# Shaping a minibinder against a STAS domain

The binder covers a patch of helices and loops on a STAS domain-containing protein from Cerasicoccus, where nonpolar side chains lie among charged ones. All structures and effects on binding described here are computed rather than measured.

Target sequence: MKLNIDSIELSNGRITCFLNGVLDTNTSLQFDEYIHTRLSPKVKAVALDLKDLNYISSAGLRSFAKLRREMTSRGGQLVFANLSPQVEKVFDIVKAIPLREVFSSTAEMDAYLKNVQEGV

Starting binder, 72 residues: SSEEEEREALIEELARLIHRLLEAQDVSGPGLFEFIKEELEENFVNAPLEEVRKEIEELRKRVKEEEAKEAQ

The predicted pose of the binder on its target:
């Protein structure tokens, strides 16, 4: 299975990544490397649009948890939007694990991040 | 302390339930249980025990539903 990642970097220290495909053992390594090369010290928010992510494995969950810890350590945010049915079931099962701030639309996600970065 | 011992036992039970539900979604593998447990320990380090018990009760219901479905 395959993973394609595109991203948009905003001037306010936000990166939005669009994941297309699956997160399995191999593609989770690809995701980790992709994020590592783009996560400069100035990045304070990573938004993951999962609209086209059809499956997440245990390796994928570990990758998200690792990224969450990195964003927490820098005082930043990791947020998710547009979960597919399988991914939504997995996130619902693991809601007790701190994979926080899941949104049902890109608009809600964008509004949340704008308020957190500007209004506090 | 007895609260710390109870918290640890509740977290282990919660991890077993989550692990079981993930298996039903074809999510499994070496180290998954320990990953879940470590994440729960961080998330519930200061949570009231009643919050942990509430989560366990909810997940037990979901496991029962999954097991009934698989038996069909």
């Amino acid at each position: 299975m395959k993973l394609n990642i595109d991203s948009i970097e905003l001037s306010n220290g936000r990166i939005t990544c669009f994941l297309n495909g699956v997160l399995d053992t191999n593609t989770s390594l690809q995701f980790d490397e992709y994020i590592h090369t783009r996560l400069s010290p100035k990045v304070k928010a990573v938004a993951l649009d999962l609209k086209d992510l059809n499956y997440i494995s245990s390796a994928g969950l570990r990758s998200f948890a690792k990224l969450r810890r990195e964003m927490t350590s820098r005082g930043g945010q990791l947020v998710f939007a547009n979960l597919s049915p399988q991914v939504e079931k997995v996130f619902d099962i693991v809601k007790a694990i701190p994979l926080r701030e899941v949104f049902s639309s890109t608009a809600e996600m964008d509004a949340y991040l704008k308020n957190v970065q500007e209004g506090v | 302390s007895s609260e710390e011992e109870e918290r640890e036992a509740l977290i282990e039970e919660l991890a077993r339930l989550i692990h079981r539900l993930l298996e039903a979604q074809d999510v499994s593998g070496p180290g998954l249980f320990e990953f879940i447990k470590e994440e729960l320990e961080e998330n519930f380090v200061n949570a009231p025990l009643e919050e942990v018990r509430k989560e366990i009760e909810e997940l037990r219901k979901r496991v029962k539903e999954e097991e009934a479905k698989e038996a069909q």

Target residues are marked as such; all others belong to the binder. Each round starts from, and is compared with, the best design so far.

## Round 1

The backbone of loop residue Ser28 hydrogen-bonds to target Ser58. In helix 2, Phe35 rests on target Leu61, Arg62 and Ala65, while Asn43 bonds to the target Ala96 backbone and touches target Pro98. What does Ser28Asn + Phe35Tyr + Asn43Val do?

Predicted affinity decreases sharply. No reliable bound arrangement emerges, so contacts cannot explain the loss or single out a swap.

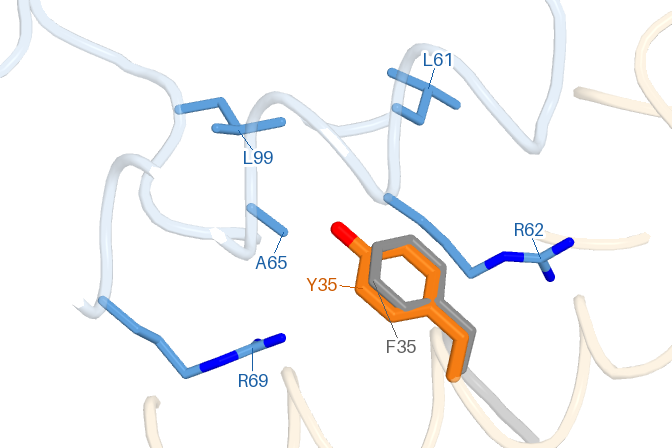
Phe35Tyr near target Leu61, Arg62 and Ala65, with the old side chain gray, the new one orange and target residues blue. In every panel, a dashed line is a polar contact in that particular model; the discussion ignores those that don't recur across predictions.

## Round 2

Phe44 in helix 2 lies against target Ala96. How does Phe44Ala fare?

It is predicted to weaken binding. Ala44 makes no lasting target contact, probably because a methyl group cannot reach as far as the ring.

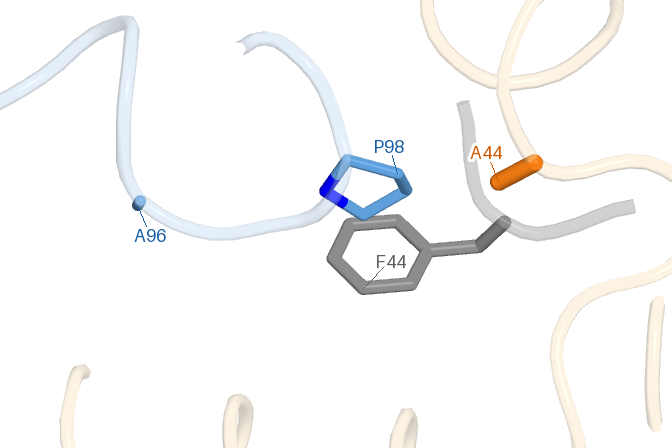
Phe44Ala beside target Ala96 and Pro98.

## Round 3

Phe44 touches target Ala96, while Leu59 in helix 3 has no stable target partner. What follows from Phe44Tyr + Leu59His?

Predicted affinity increases, and both swaps are kept. Tyr44 preserves the contact, and His59 hydrogen-bonds to the target Ile93 backbone. That bond may explain the gain, though neither swap is tested alone.

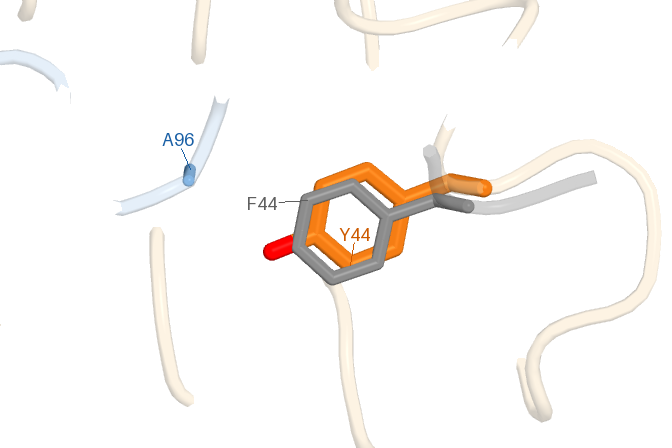
Phe44Tyr beside target Ala96.

## Round 4

In helix 1, Leu21 meets target Ile93, and Leu22 meets target Ile93 and Val94. What happens with Leu21Met + Leu22Ala?

The calculation strongly disfavors the pair. Met21 only grazes target Ile93, and Ala22 loses target Val94. The binder shifts, gaining some contacts but losing those from Asp26 and Val27 to target Tyr55, Ser57 and Ser58. One or both leucines seem to hold it in position.

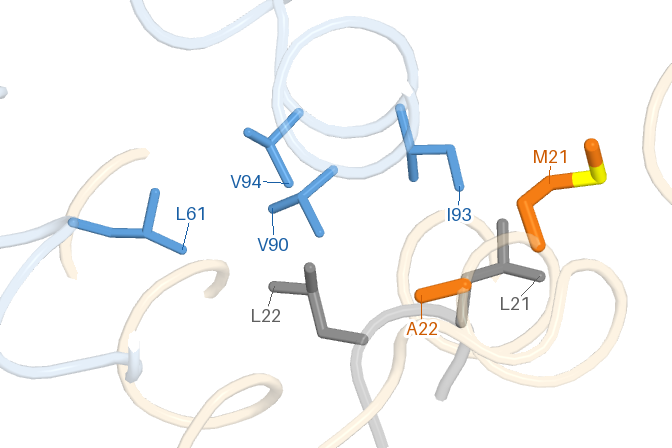
Leu21Met + Leu22Ala near target Val90, Ile93 and Val94.

## Round 5

What does Leu22Ala do alone, trimming the side chain that covers target Ile93 and Val94?

It is predicted to weaken binding greatly. Ala22 scarcely reaches target Ile93, the binder shifts, and the same loop contacts disappear. Leucine's nonpolar bulk likely seats helix 1.

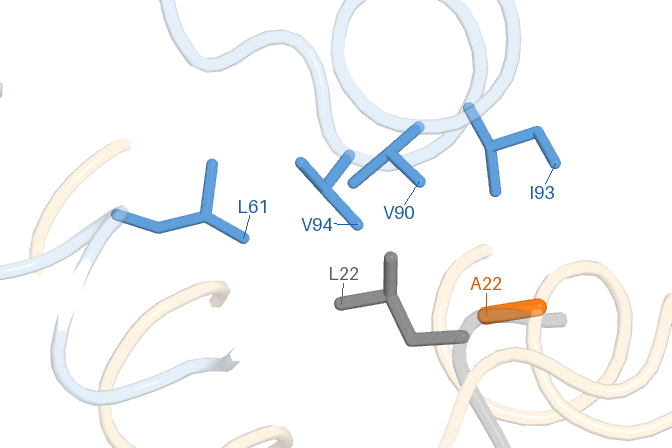
Leu22Ala near target Leu61, Val90, Ile93 and Val94.

## Round 6

His59 bonds to the target Ile93 backbone. How does His59Tyr compare?

The calculation favors it, and it is carried forward. Tyr59 retains the bond and also leans on target Ala96, while Tyr44 gives up its packing there. Tyrosine probably suits this spot by combining a hydrogen-bond donor with a larger ring.

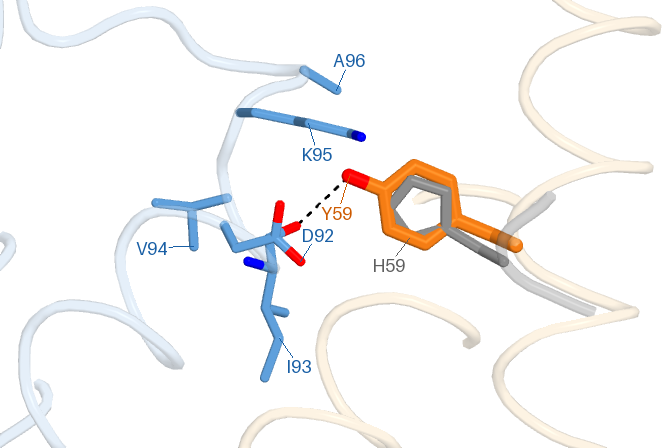
His59Tyr beside target residues Asp92 through Ala96.

## Round 7

Glu67 in helix 3 has no persistent target contact. Does Glu67Asn matter?

Predicted affinity is essentially unchanged, and Glu67 stays. Asn67 also finds no partner, as expected outside the interface.

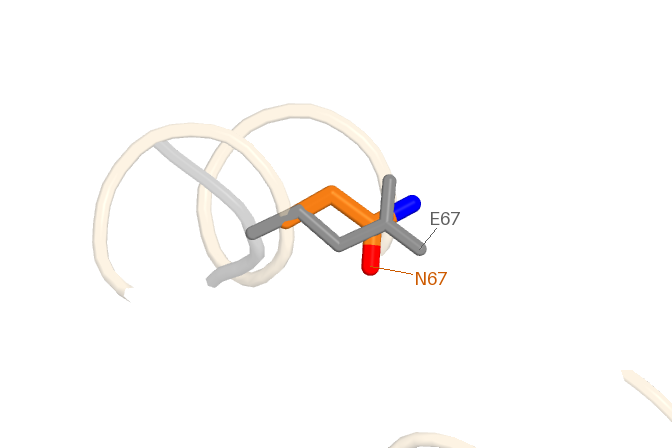
Glu67Asn, with no target residue near enough to draw.

## Round 8

Asn43 and Tyr59 bond to the target backbone at Ala96 and Ile93, respectively. What comes of Asn43Glu + Tyr59His?

Predicted affinity decreases. Glu43 trades the backbone bond and the target Pro98 contact for a salt bridge to target Arg100. His59 keeps its bond but cedes target Ala96 to Tyr44. Reversing round 6 could account for the loss, leaving the effect of Glu43 uncertain.

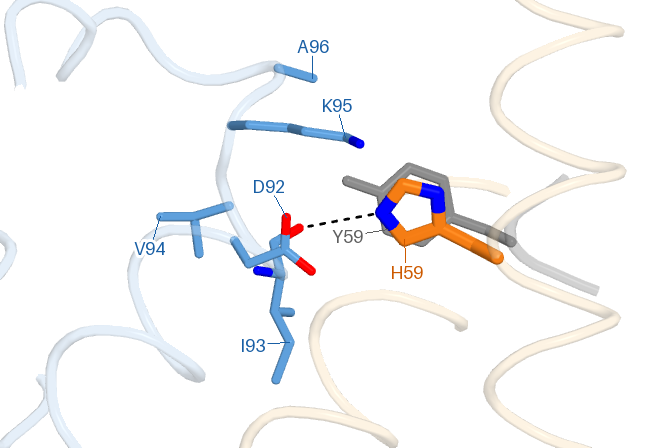
Tyr59His beside target Ile93 and Ala96.

## Round 9

Tyr59 engages target Ile93 and Ala96. What if Tyr59Phe removes its hydroxyl?

The swap is predicted to weaken binding. Phe59 touches target Ile93 without a hydrogen bond, suggesting that the hydroxyl matters. Elsewhere, Ser28 loses its bond to target Ser58, and Leu40 leaves target Ile97.

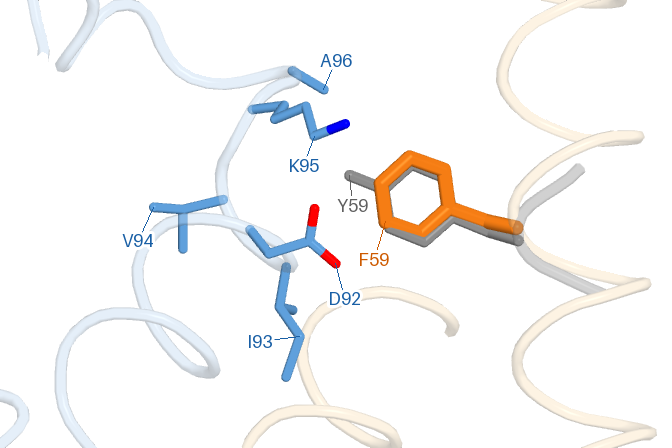
Tyr59Phe beside target Ile93 and Ala96.

## Round 10

Ile36 in helix 2 just brushes target Ile97. What does Ile36Arg bring?

Predicted affinity decreases steeply. Arg36 touches target Val94 and bonds to its backbone, but Glu39 loses target Arg68 and Ile97, and Leu40 loses target Ala96. A long, charged side chain probably disrupts this largely nonpolar region.

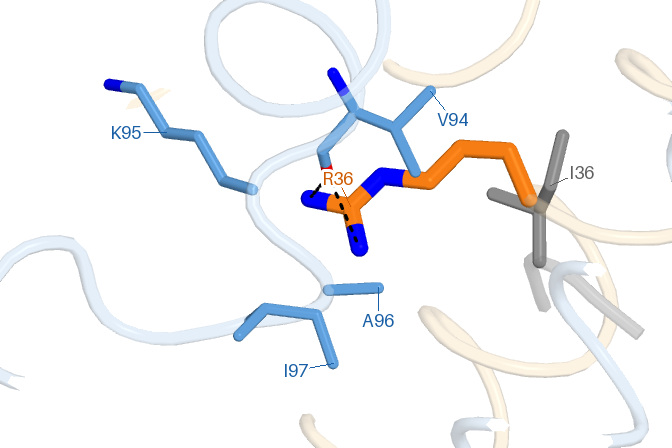
Ile36Arg near target Val94, Ala96 and Ile97.

## Round 11

Ile36 grazes target Ile97. In helix 3, binder Arg62 forms a salt bridge and a hydrogen bond with target Asp92 but lies near positive target Lys95; Glu66 has no regular partner. How does Ile36Leu + Arg62Met + Glu66Gln fare?

It is predicted to strengthen binding, and all three swaps are kept. Leu36 and Gln66 add no contacts, Met62 hardly reaches target Asp92, and Glu39 loses its bridge to target Arg68. Relief of charge repulsion may contribute, but the contacts do not clearly explain the gain, and no swap is isolated.

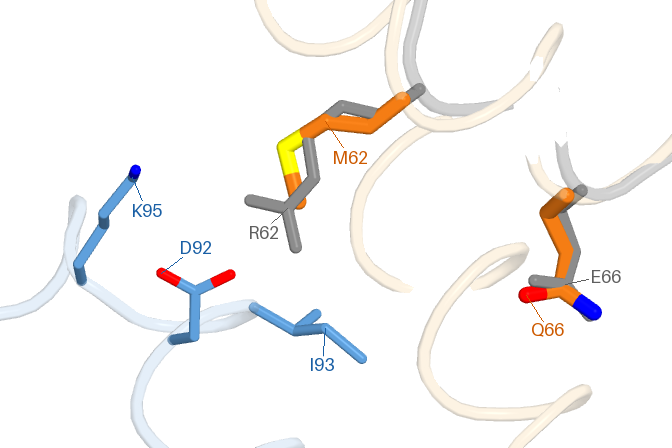
Arg62Met + Glu66Gln near target Asp92, Ile93 and Lys95.

## Round 12

Met62 lightly touches target Asp92. What is the effect of Met62Glu?

The calculation shows little difference, so Met62 remains. Glu62 forms a salt bridge with target Lys95 but sits near negative target Asp92, and Glu39 regains target Arg68. Attraction and repulsion plausibly offset each other.

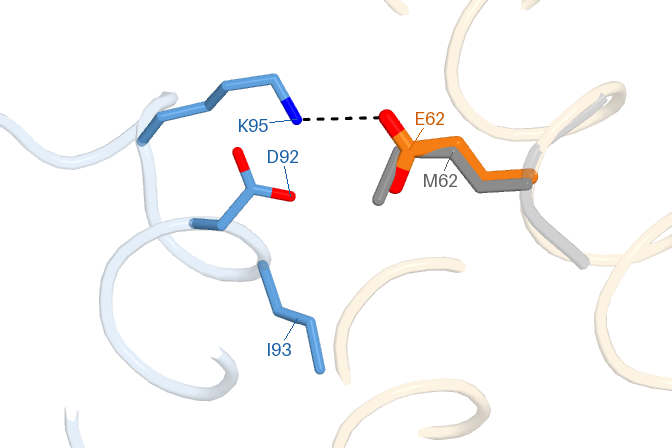
Met62Glu near target Asp92 and Lys95.

## Round 13

Ile18 in helix 1 skims target Ile93, Val94 and Ala96. Leu36 brushes target Ile97, and Leu40 covers target Ala96 and Ile97. What happens with Ile18Thr + Leu36Asn + Leu40Tyr?

The set is heavily disfavored by the calculation. Thr18 meets target Val94, while Asn36 and Tyr40 make only glancing contacts. The binder moves, and its losses include the Asn43 bond to target Ala96. Added polarity or tyrosine's bulk may fit this nonpolar patch poorly.

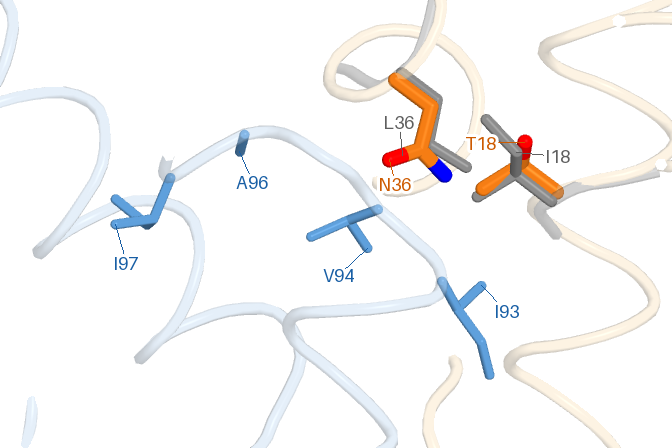
Ile18Thr + Leu36Asn near target Ile93, Val94, Ala96 and Ile97.

## Round 14

In helix 2, Glu39 and Glu42 form salt bridges with target Arg69, and Asn43 bonds to the target Ala96 backbone. What does Glu39Asn + Glu42Ala + Asn43Phe do?

It is predicted to weaken binding severely. Asn39 retains contact with target Ile97, Ala42 has no partner, and Phe43 takes over target Ala96 from Leu40 and Tyr59. Both bridges and the hydrogen bond vanish, a likely cost that cannot be divided among the swaps.

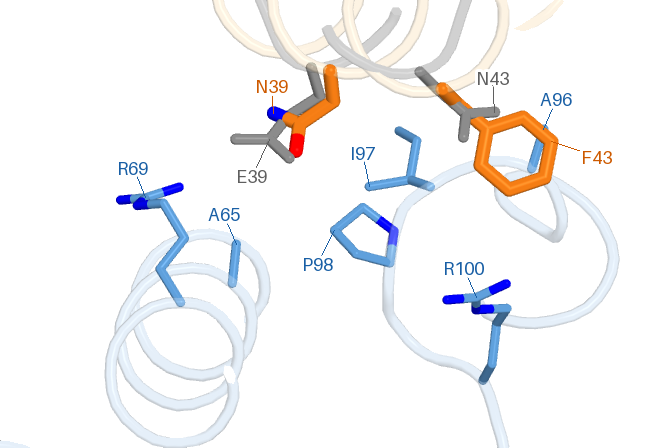
Glu39Asn + Asn43Phe near target Arg69, Ala96, Ile97 and Pro98.

## Round 15

Tyr59 now rests against target Ile93 and Ala96 and still bonds to the target backbone. How does Tyr59Phe fare in this setting?

Predicted affinity decreases greatly. Phe59 keeps both packing contacts but lacks the hydrogen bond, pointing again to the hydroxyl. The contacts do not explain why the loss exceeds that in round 9.

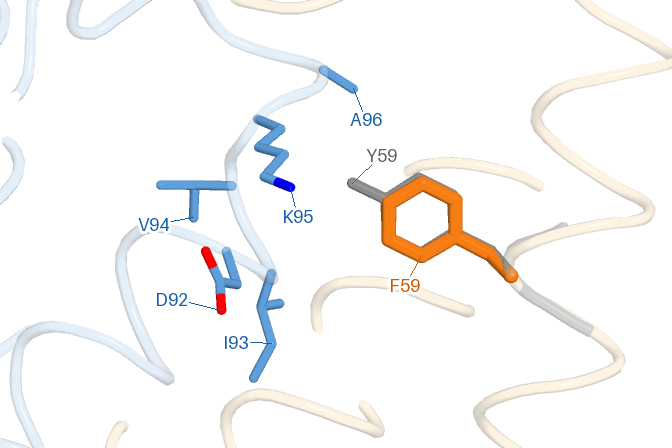
Tyr59Phe beside target residues Asp92 through Ala96.

## Round 16

Leu21 sits against target Ile93. What follows from Leu21Asp?

The calculation strongly disfavors it. Asp21 still touches target Ile93, but Tyr59 loses its hydrogen bond and packing. A charge beside this nonpolar side chain probably carries a desolvation cost and unsettles nearby contacts.

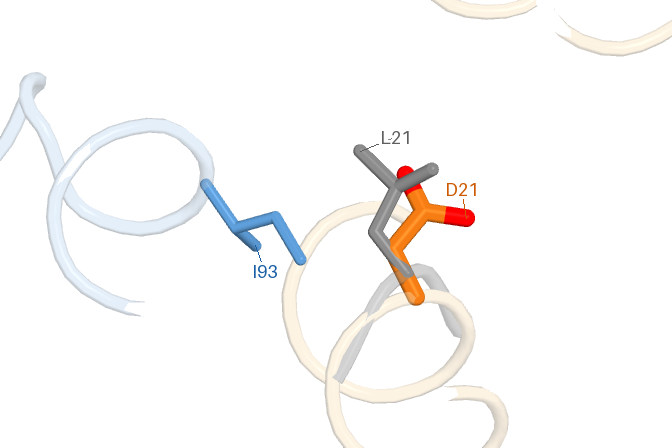
Leu21Asp beside target Ile93.

## Round 17

Glu39 pairs with target Arg69 and touches target Ile97, while Tyr44 grazes target Ala96. What comes of Glu39Met + Tyr44Trp?

The pair is predicted to weaken binding. Met39 lies against target Ala65 and Ile97, and Trp44 touches target Ala96 and bonds to its backbone. Losing the salt bridge may outweigh these and other new contacts, though either swap could be responsible.

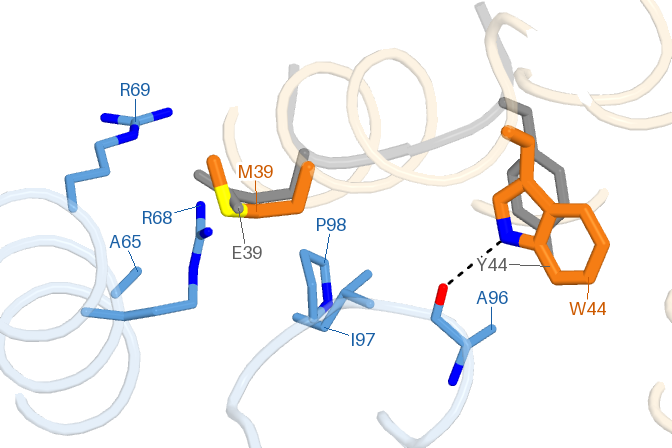
Glu39Met + Tyr44Trp near target Ala65, Arg69, Ala96 and Ile97.

## What this target wants from a binder

The best design overall carries Ile36Leu + Phe44Tyr + Leu59Tyr + Arg62Met + Glu66Gln. Its predicted affinity is far above that of the start, and its interface is modelled with confidence.

Final sequence: SSEEEEREALIEELARLIHRLLEAQDVSGPGLFEFLKEELEENYVNAPLEEVRKEIEEYRKMVKEQEAKEAQ

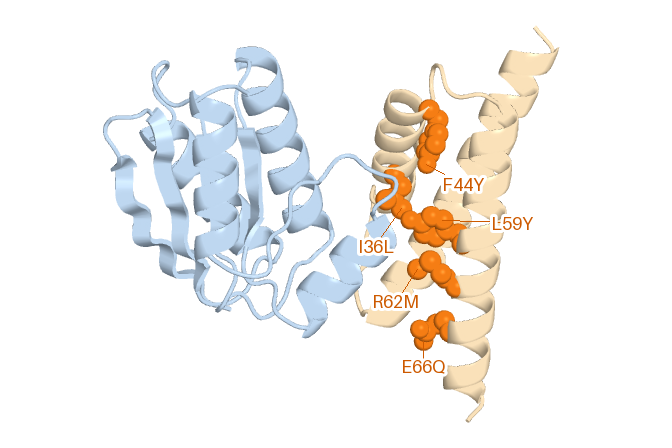
The final complex, with the target pale blue, the binder pale orange and side chains that differ from the start as orange spheres.

The predictions favor nonpolar cover for target Ile93 and Val94, supplied by Leu21 and Leu22. At position 59 they favor a ring that can hydrogen-bond to the target backbone, with tyrosine the best of those tried. At position 44, a ring is preferred to alanine, at least in the starting design.

The favored design also keeps the backbone bonds of Asp26 and Ser28, the nonpolar packing of Val27, Leu32, Phe35 and Leu40, the acidic Glu39 and Glu42 facing target Arg69, and the Asn43 bond to target Ala96. These preferences are less certain, resting on modelled contacts or combined swaps. Binder position 62 appears not to need a salt bridge.

The predictions argue against shrinking Leu22, removing the Tyr59 hydroxyl, or placing aspartate at 21 or arginine at 36. A new polar contact is not necessarily favored when it costs existing ones.